# Shaping a minibinder for an NmrA-like protein

The starting design is a 65-residue minibinder that lays two helices and their connecting loop against the target, an NmrA-like domain-containing protein from the Bacteroidota/Chlorobiota group.

Target sequence: MILITGANGHLGGATIDFLLKKNPNSKIKALVRAEEKGKDFKAKGVELAIGDYLNYDSLVNAFKGVETFLLVSSSTMGDRHAQHANAIKAAKQNGVKHIVYTSVLGGNPNSKFSAGIDHYKTEEDIKNSGIAYTIMRNTYYADFLPDIIGNALESGAIYYSSGNAKINFAARINMAEANAVVLSDITNHQNKIYEITSGSKYTFDEIAGMLSEITGKQIKYVDIPVEALKENIIKFGMPKEVAELMGSIAESMKAGEFDFIDPTLEKLLGRKPVDLKDFLLNVYKK

Starting design: MKSLEERLKENRKEFLQYLKMYIDMVLDESGDLDSPEVQKTISEALENNPEKAKEVIEDYKKEQQ

Predicted starting complex, target first:
Amino acid sequence: MILITGANGHLGGATIDFLLKKNPNSKIKALVRAEEKGKDFKAKGVELAIGDYLNYDSLVNAFKGVETFLLVSSSTMGDRHAQHANAIKAAKQNGVKHIVYTSVLGGNPNSKFSAGIDHYKTEEDIKNSGIAYTIMRNTYYADFLPDIIGNALESGAIYYSSGNAKINFAARINMAEANAVVLSDITNHQNKIYEITSGSKYTFDEIAGMLSEITGKQIKYVDIPVEALKENIIKFGMPKEVAELMGSIAESMKAGEFDFIDPTLEKLLGRKPVDLKDFLLNVYKK
Amino acid sequence: MKSLEERLKENRKEFLQYLKMYIDMVLDESGDLDSPEVQKTISEALENNPEKAKEVIEDYKKEQQ
């Protein structure tokens, strides 16, 4: 039995789909907050566990009969590490034999990314748990790039704060497939730390150039100070904590934390990952 | 010069961009829009733009079904 957390998220949900594609008889349990959130999983023959990271007893019940656990990183800003620690403790209490964790590229304890320290602490908790592990250190998702691009097709500019740094963007669908590859062949991935990247890295100037070619419009990159980015996010109604999180993402890119290429994703997929230009073409064509 | 109405529409557009970005971050990882922290964050954003925040939340609820 493989337990998938974050099952209602895009990464966890796609991982379930890839597991079932690889083996329709896969024994999968999806952690969902309520039964109505699991209707599609039940239709696919996936078992449900009702619970959440803040309810320790629900986690203990969810892990009954579970051998392998995919810990998809929680989305919380305030207690991410504590939520993950609950899940790891409950998994250990129930005799879970393997944890696959969706971490972040580089495993840097001094990361500019505000969630990076939580990822680092979670990796340390997993290593200290005595449970076998596979750590998937994902680069930044290409799927978030349209949010950063915003209205650039109308305004003529991408406004962001990455400086001249190159960033490796990888398609979330490739990361979900990589999770399923590891989960379906877990004995060959024990105690591994994987840097999960696409085969290319680009500056935002280069990304603006790709968008210009794809759309036929003149689109440029305008680098703004991170403080200006954060001020705009607050000005337009988001809580300060969200602005700090989003600013930290830009700071981590500017610091070069995503300026890296590793062959592991390609090896896990058995083919080249989705190229960023092809990803953008699919989103912005016509 | 842009009219007041045009400037208000532009401000709402930027609000929707940032709210969508936050919701997409949640959906791309946990997908747990009903968590207390996510609900608190969305509620705080709603105080500034309730009409547009409601629209975005309903769209994402449909995508979860």

Binder helix 1 runs from target Phe236 and Met238, past Asp147 and Phe144, to Gly9 and His10. The loop forms salt bridges with target Arg33 and Lys37, and helix 2 returns along target Thr76 and Pro239.

All structures and outcomes here are computed predictions, untested by experiment. Each variant is compared with the parent sequence, the best design so far.

## 1. Asn11Ser

Problem: What does Asn11Ser do in helix 1?

Solution: The prediction is essentially unchanged. Asn11 rests against target Phe236, whereas the shorter serine only grazes it, suggesting that this contact matters little. The parent sequence stays.

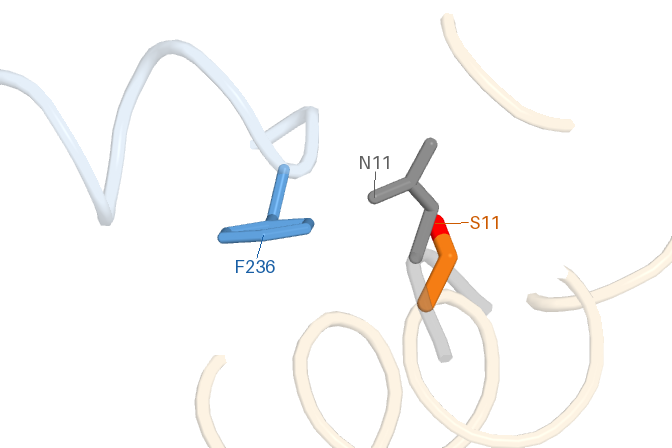
Asn11Ser beside target Phe236, with the old side chain gray, the new one orange and target residues blue. Dashes in these pictures mark polar contacts in a single prediction; a bond that most other predictions lack is treated as absent in the text.

## 2. Lys20Val and Val26Asp

Problem: How does helix 1 take Lys20Val with Val26Asp?

Solution: The pair brings a large predicted loss and is dropped. In the parent sequence, Lys20 forms a salt bridge with target Asp147 and Val26 touches target Ser75; the variant cannot be placed with confidence. Removing a paired charge or adding a carboxylate at a packed site could each be responsible.

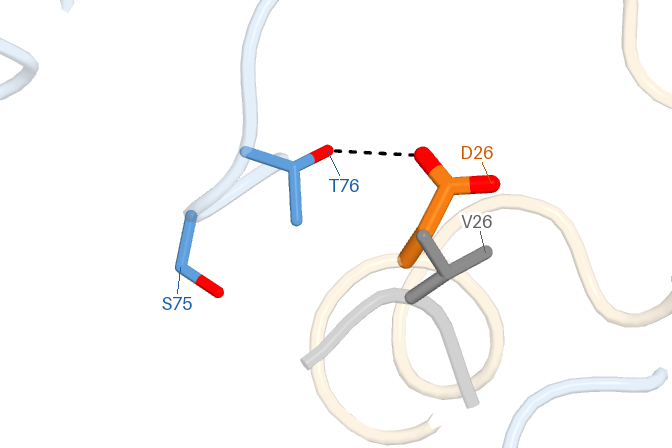
Val26Asp with target Ser75 and Thr76.

## 3. Met21Ile

Problem: What follows from Met21Ile in helix 1?

Solution: A predicted loss follows, so methionine stays. Both side chains contact target Asp147 and Met246, but binder Met25 leaves target Ile249 and binder Ser30 loses a hydrogen bond to target Ser75. Isoleucine's branch near the backbone may shift how the helix sits.

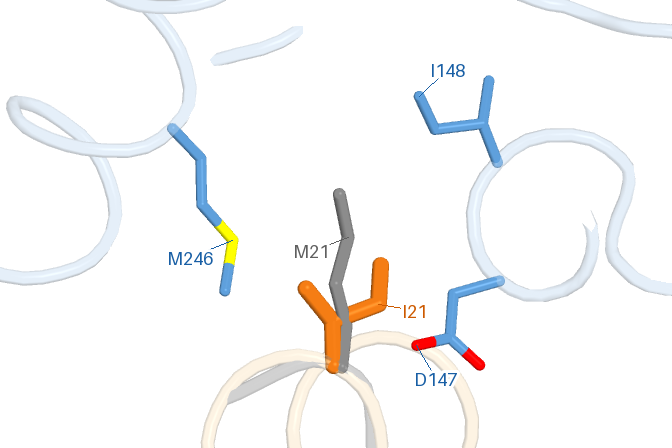
Met21Ile with target Asp147, Ile148 and Met246.

## 4. Met21Gln and Asp28Asn

Problem: How do Met21Gln and Asp28Asn fare together?

Solution: They give a predicted gain, and both enter the parent sequence. Gln21, unbranched near the backbone like methionine, keeps the same partners. Asn28 trades aspartate's salt bridge with target Arg172 for a hydrogen bond, still meets target Tyr141, and adds packing on target Phe144 and backbone hydrogen bonds with target His10 and Leu11. A neutral amide may suit these aromatic surroundings, though neither substitution is isolated.

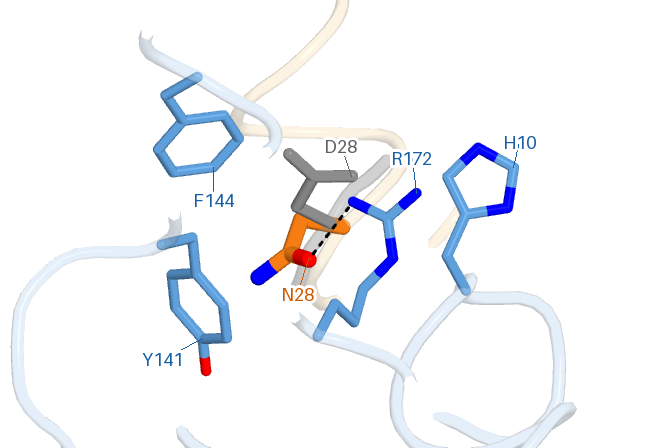
Asp28Asn among target His10, Tyr141, Phe144 and Arg172.

## 5. Tyr22Phe

Problem: What happens when Tyr22Phe removes a hydroxyl from helix 1?

Solution: There is no clear predicted change, and tyrosine remains. Phenylalanine keeps the contact with target Val242 and adds target Met77 and Met238, fitting neighbors for a nonpolar ring. Meanwhile binder Gln17 loses its hydrogen bond to the target Asp147 backbone, so the shifts may cancel.

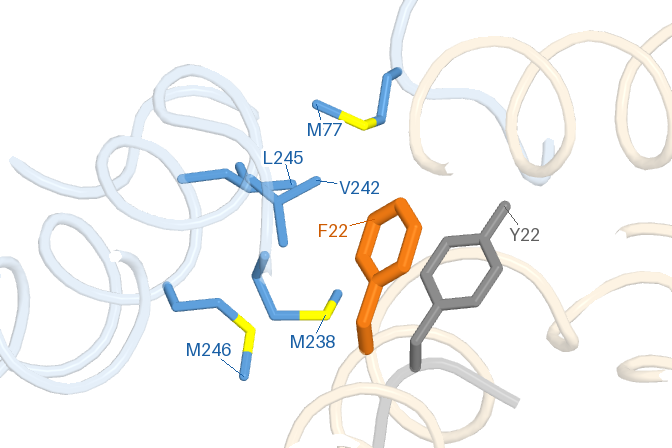
Tyr22Phe with target Met77, Met238, Val242, Leu245 and Met246.

## 6. Glu14Met and Glu37Asp

Problem: What comes of Glu14Met in helix 1 with Glu37Asp in helix 2?

Solution: The result is a large predicted gain, and both are carried forward. Met14 lies on target Phe236 as glutamate did, plausibly offering the ring a better, nonpolar partner. Asp37 preserves the hydrogen bonds to target Thr76 and the Met77 backbone. Binder Asn48 and Asn49 also gain hydrogen bonds to the backbone of target Gly237 and Phe236, respectively. The credit belongs to the pair.

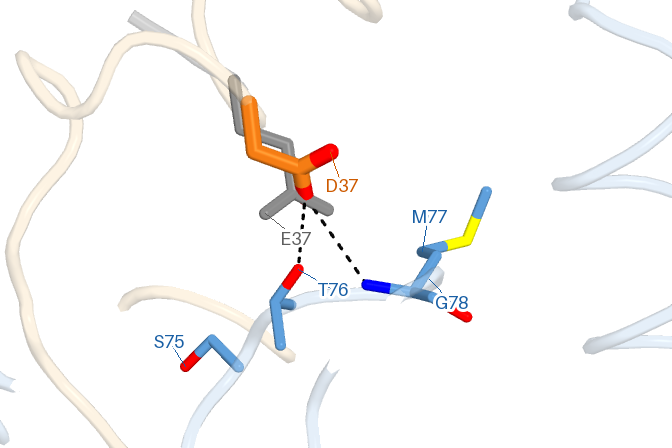
Glu37Asp beside target Ser75, Thr76, Met77 and Gly78.

## 7. Asn28Ser

Problem: What is the effect of Asn28Ser, near the end of helix 1?

Solution: It causes a large predicted loss and is set aside. Serine retains target Leu11, Tyr141, Phe144 and Arg172 as partners but loses the backbone hydrogen bond with target His10. Binder Asp37 and Asn49 also lose their bonds to the target backbone. The smaller residue may seat the binder differently in this sequence.

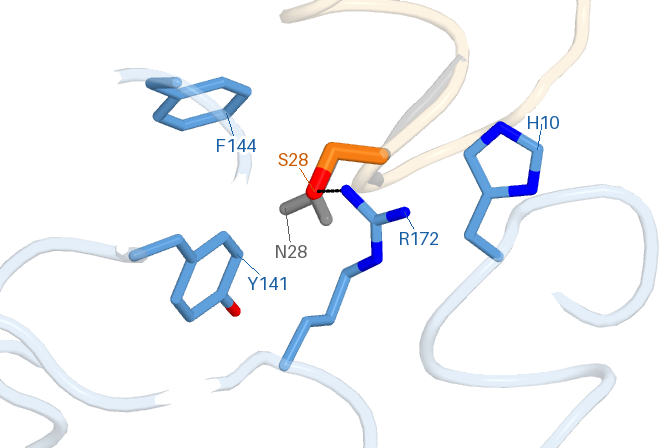
Asn28Ser among target His10, Tyr141, Phe144 and Arg172.

## 8. Tyr22Phe and Ser30Thr

Problem: Where does combining Tyr22Phe with Ser30Thr lead?

Solution: It leads to a predicted loss, and neither is kept. Phe22 adds target Met77 to its Val242 contact. Thr30, ending helix 1, keeps its backbone bonds to target Gly9 and Ser75 and touches target Ser74, but lacks serine's side-chain bond to Ser75. Either substitution could be the cause.

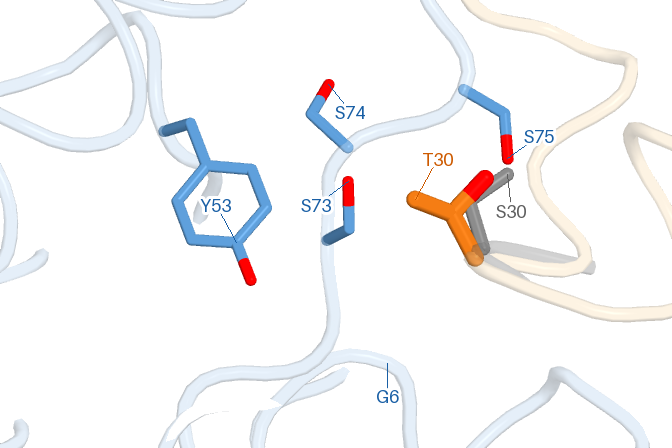
Ser30Thr near target Gly6, Ser73, Ser74 and Ser75.

## 9. Asn28Ser and Ser30Thr

Problem: What if Ser30Thr accompanies Asn28Ser?

Solution: The prediction holds level, and the parent sequence stays. Ser28 again lacks the bond to target His10, while Thr30 keeps serine's hydrogen bonds and adds packing on target Ser74. Threonine seems to compensate for Ser28, perhaps through its extra methyl group. Binder Asp37 and Asn49 lose the same bonds as in variant 7, so those bonds alone cannot explain that outcome.

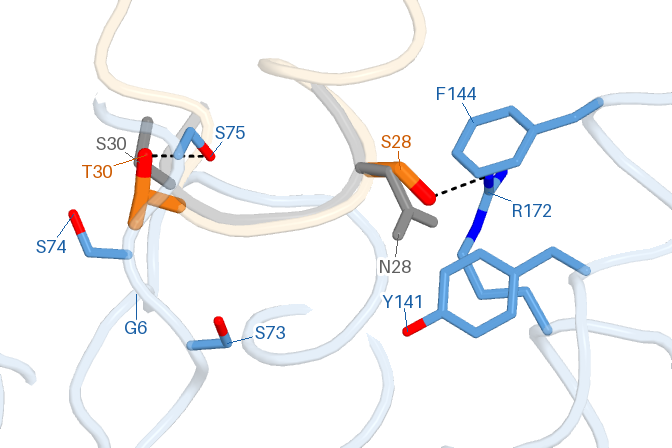
Asn28Ser and Ser30Thr with target Ser74, Ser75, Tyr141, Phe144 and Arg172.

## 10. Tyr22Phe

Problem: How does Tyr22Phe alone behave now that the parent sequence carries Met14 and Asp37?

Solution: This time it produces a large predicted loss, so Tyr22 stays. The ring holds target Val242 and adds Met77, while binder Asn49 loses its bond to the target Phe236 backbone. The contacts offer no clear explanation. Since the same substitution was neutral in variant 5, its effect appears to depend on the surrounding sequence.

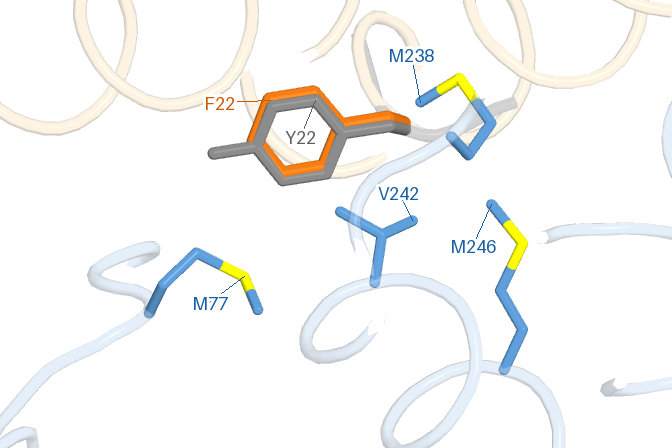
Tyr22Phe with target Met77, Met238, Val242 and Met246.

## 11. Glu10Ala and Leu27Ile

Problem: What do Glu10Ala and Leu27Ile do to helix 1?

Solution: A large predicted loss rules the pair out. Ala10 gives up glutamate's faint touch on target Phe236, and Ile27 keeps leucine's packing and backbone bond with target His10. Farther off, binder Asn49 and Lys52 lose contacts around target Phe236. Isoleucine's branching might disturb the helix, but the cause is unresolved.

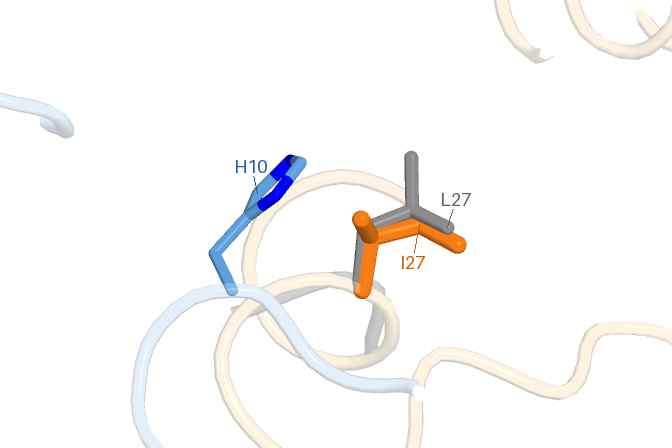
Leu27Ile beside target His10.

## 12. Pro50Ala

Problem: What does Pro50Ala change in helix 2?

Solution: It yields a predicted gain and joins the parent sequence. Neither residue steadily touches the target, so the effect is probably indirect. Alanine supplies the backbone NH that proline lacks and may let the helix settle differently. Binder Tyr18 now reaches target Asn232, and binder Tyr22 reaches target Met238.

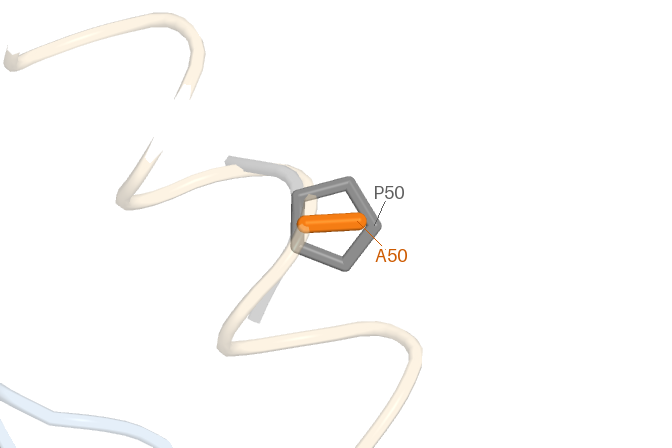
Pro50Ala, with no target residue close enough to be drawn.

## 13. Met14Ile and Asp34Glu

Problem: How does Met14Ile fare alongside Asp34Glu in the loop?

Solution: No predicted gain or loss emerges, and neither is adopted. Ile14 covers target Phe236 as methionine does. Glu34 maintains the salt bridge with target Lys37 and also leans on target Arg33. Preserving nonpolar character at one site and negative charge at the other seems sufficient.

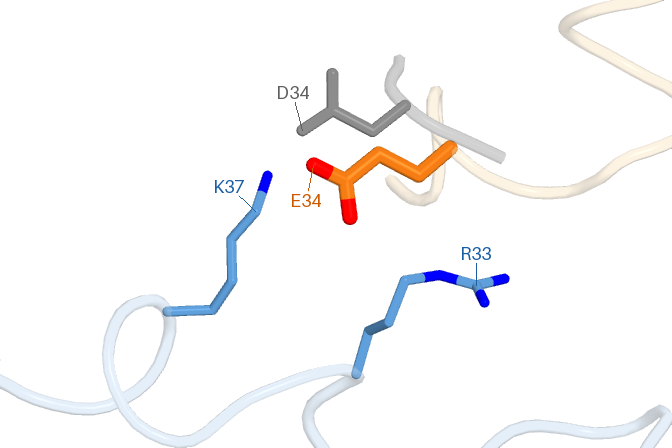
Asp34Glu with target Arg33 and Lys37.

## 14. Asp24Asn and Pro36Gln

Problem: What results from Asp24Asn in helix 1 with Pro36Gln in helix 2?

Solution: The variant is predicted to match the parent sequence, which stays. Asn24 replaces a like-charge approach to target Asp147 with a hydrogen bond but stops packing on target Phe144. Gln36 loses proline's slight contact with target Arg33. Any relief of repulsion may be offset by lost packing.

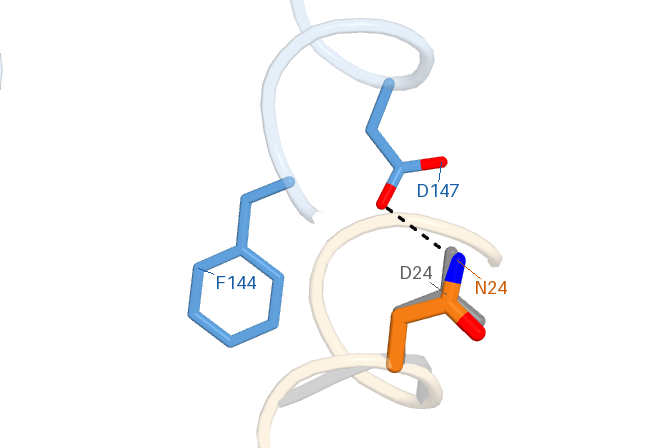
Asp24Asn with target Phe144 and Asp147.

## 15. Phe15Leu and Glu29Phe

Problem: How does helix 1 respond to Phe15Leu with Glu29Phe?

Solution: The prediction barely moves, so both are left behind. Leu15, like phenylalanine, only skims target Phe236 and Met238. Where Glu29 made glancing contacts, Phe29 packs against target Ser73, Ser75, Tyr141 and Phe144. There appears to be room for a ring, but extra contact need not mean a better design.

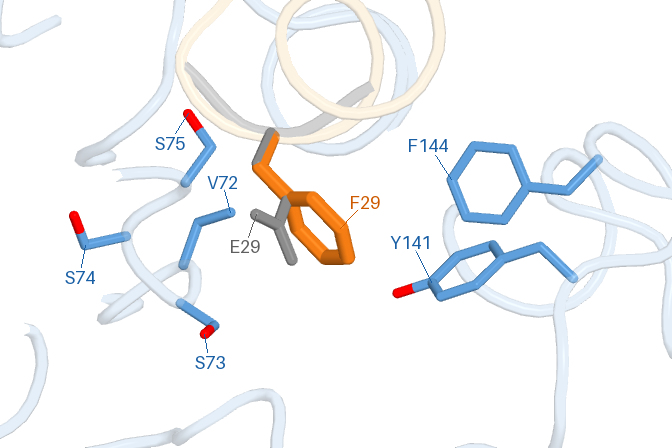
Glu29Phe among target Val72, Ser73, Ser74, Ser75, Tyr141 and Phe144.

## 16. Gln21Met and Asp37Glu

Problem: What happens when Gln21Met and Asp37Glu restore two starting residues?

Solution: The predicted outcome is about the same, and the parent sequence stands. Met21 contacts target Asp147 and Met246 just as glutamine does, and Glu37 keeps the hydrogen bonds to target Thr76 and Met77. This hints, without proving it, that Asn28 and Met14 contributed more to the earlier paired gains.

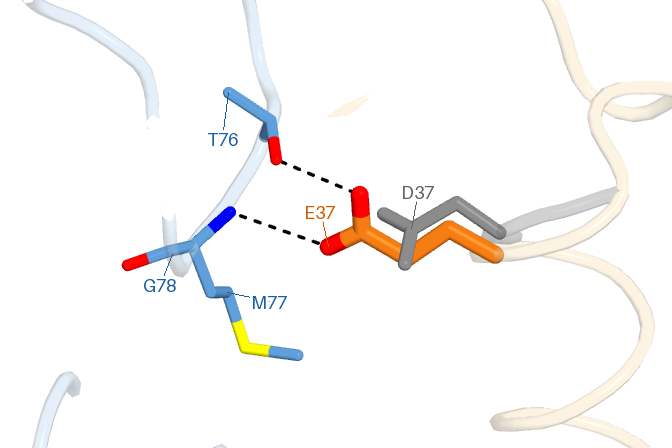
Asp37Glu beside target Thr76, Met77 and Gly78.

## 17. Asn11Met and Ala45Tyr

Problem: What do Asn11Met in helix 1 and Ala45Tyr in helix 2 bring?

Solution: They bring a large predicted loss and are discarded. Met11 turns a faint touch on target Phe236 into packing, and Tyr45 adds target Gly237 to alanine's Met238 contact. However, binder Tyr18 and Leu19 both come off target Met238. The bulky tyrosine may crowd them out, though it is not tested alone.

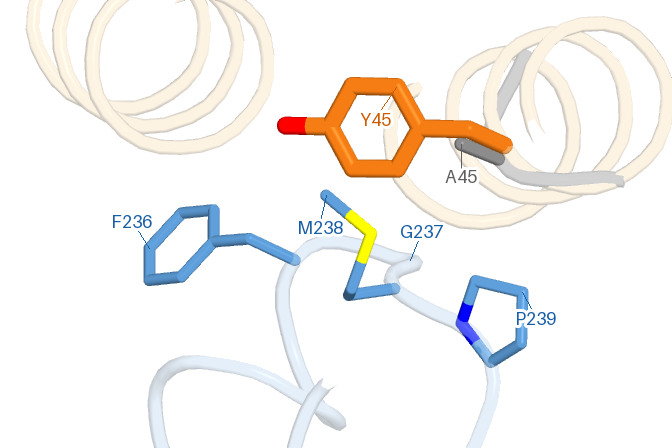
Ala45Tyr with target Phe236, Gly237, Met238 and Pro239.

## What this target wants

The best design is variant 12, carrying Glu14Met, Met21Gln, Asp28Asn, Glu37Asp and Pro50Ala. It shows a large predicted gain over the start, and its interface is modelled with confidence.

Final design: MKSLEERLKENRKMFLQYLKQYIDMVLNESGDLDSPDVQKTISEALENNAEKAKEVIEDYKKEQQ

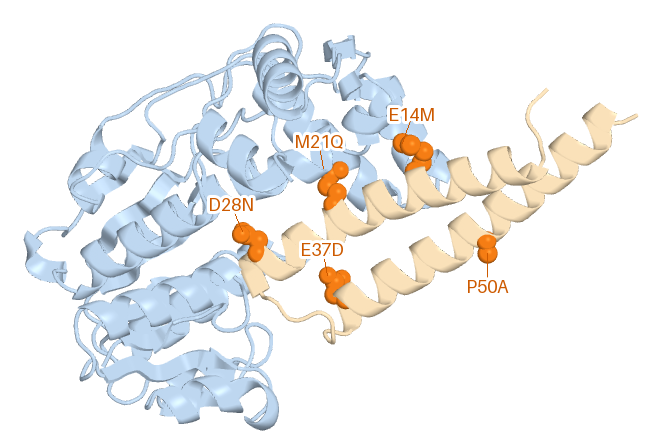
The final complex, with the target pale blue, the binder pale orange and side chains that differ from the start as orange spheres.

The predictions favor nonpolar cover for target Phe236 and Met238: methionine or isoleucine at binder position 14, supported by Tyr18, Leu19, Tyr22 and a small Ala45. Position 21 suits glutamine or methionine, and Met25 lies against target Phe144. Binder Leu27, Asn28 and Ser30 hold the target backbone from Gly9 to Leu11, with Asn28 also bonding to target Arg172.

The favored design pairs binder Lys13 and Lys20 with target Glu154 and Asp147, and acidic binder residues 32 and 34 with target Arg33 and Lys37. Either acid serves at binder position 37 against target Thr76, and alanine is preferred to proline at 50.

The predictions argue against Ile21, against Ser28 without Thr30, and against Phe22 once Met14 and Asp37 are present. They also disfavor Val20 with Asp26, Ala10 with Ile27, and Met11 with Tyr45, though these were tried only as pairs.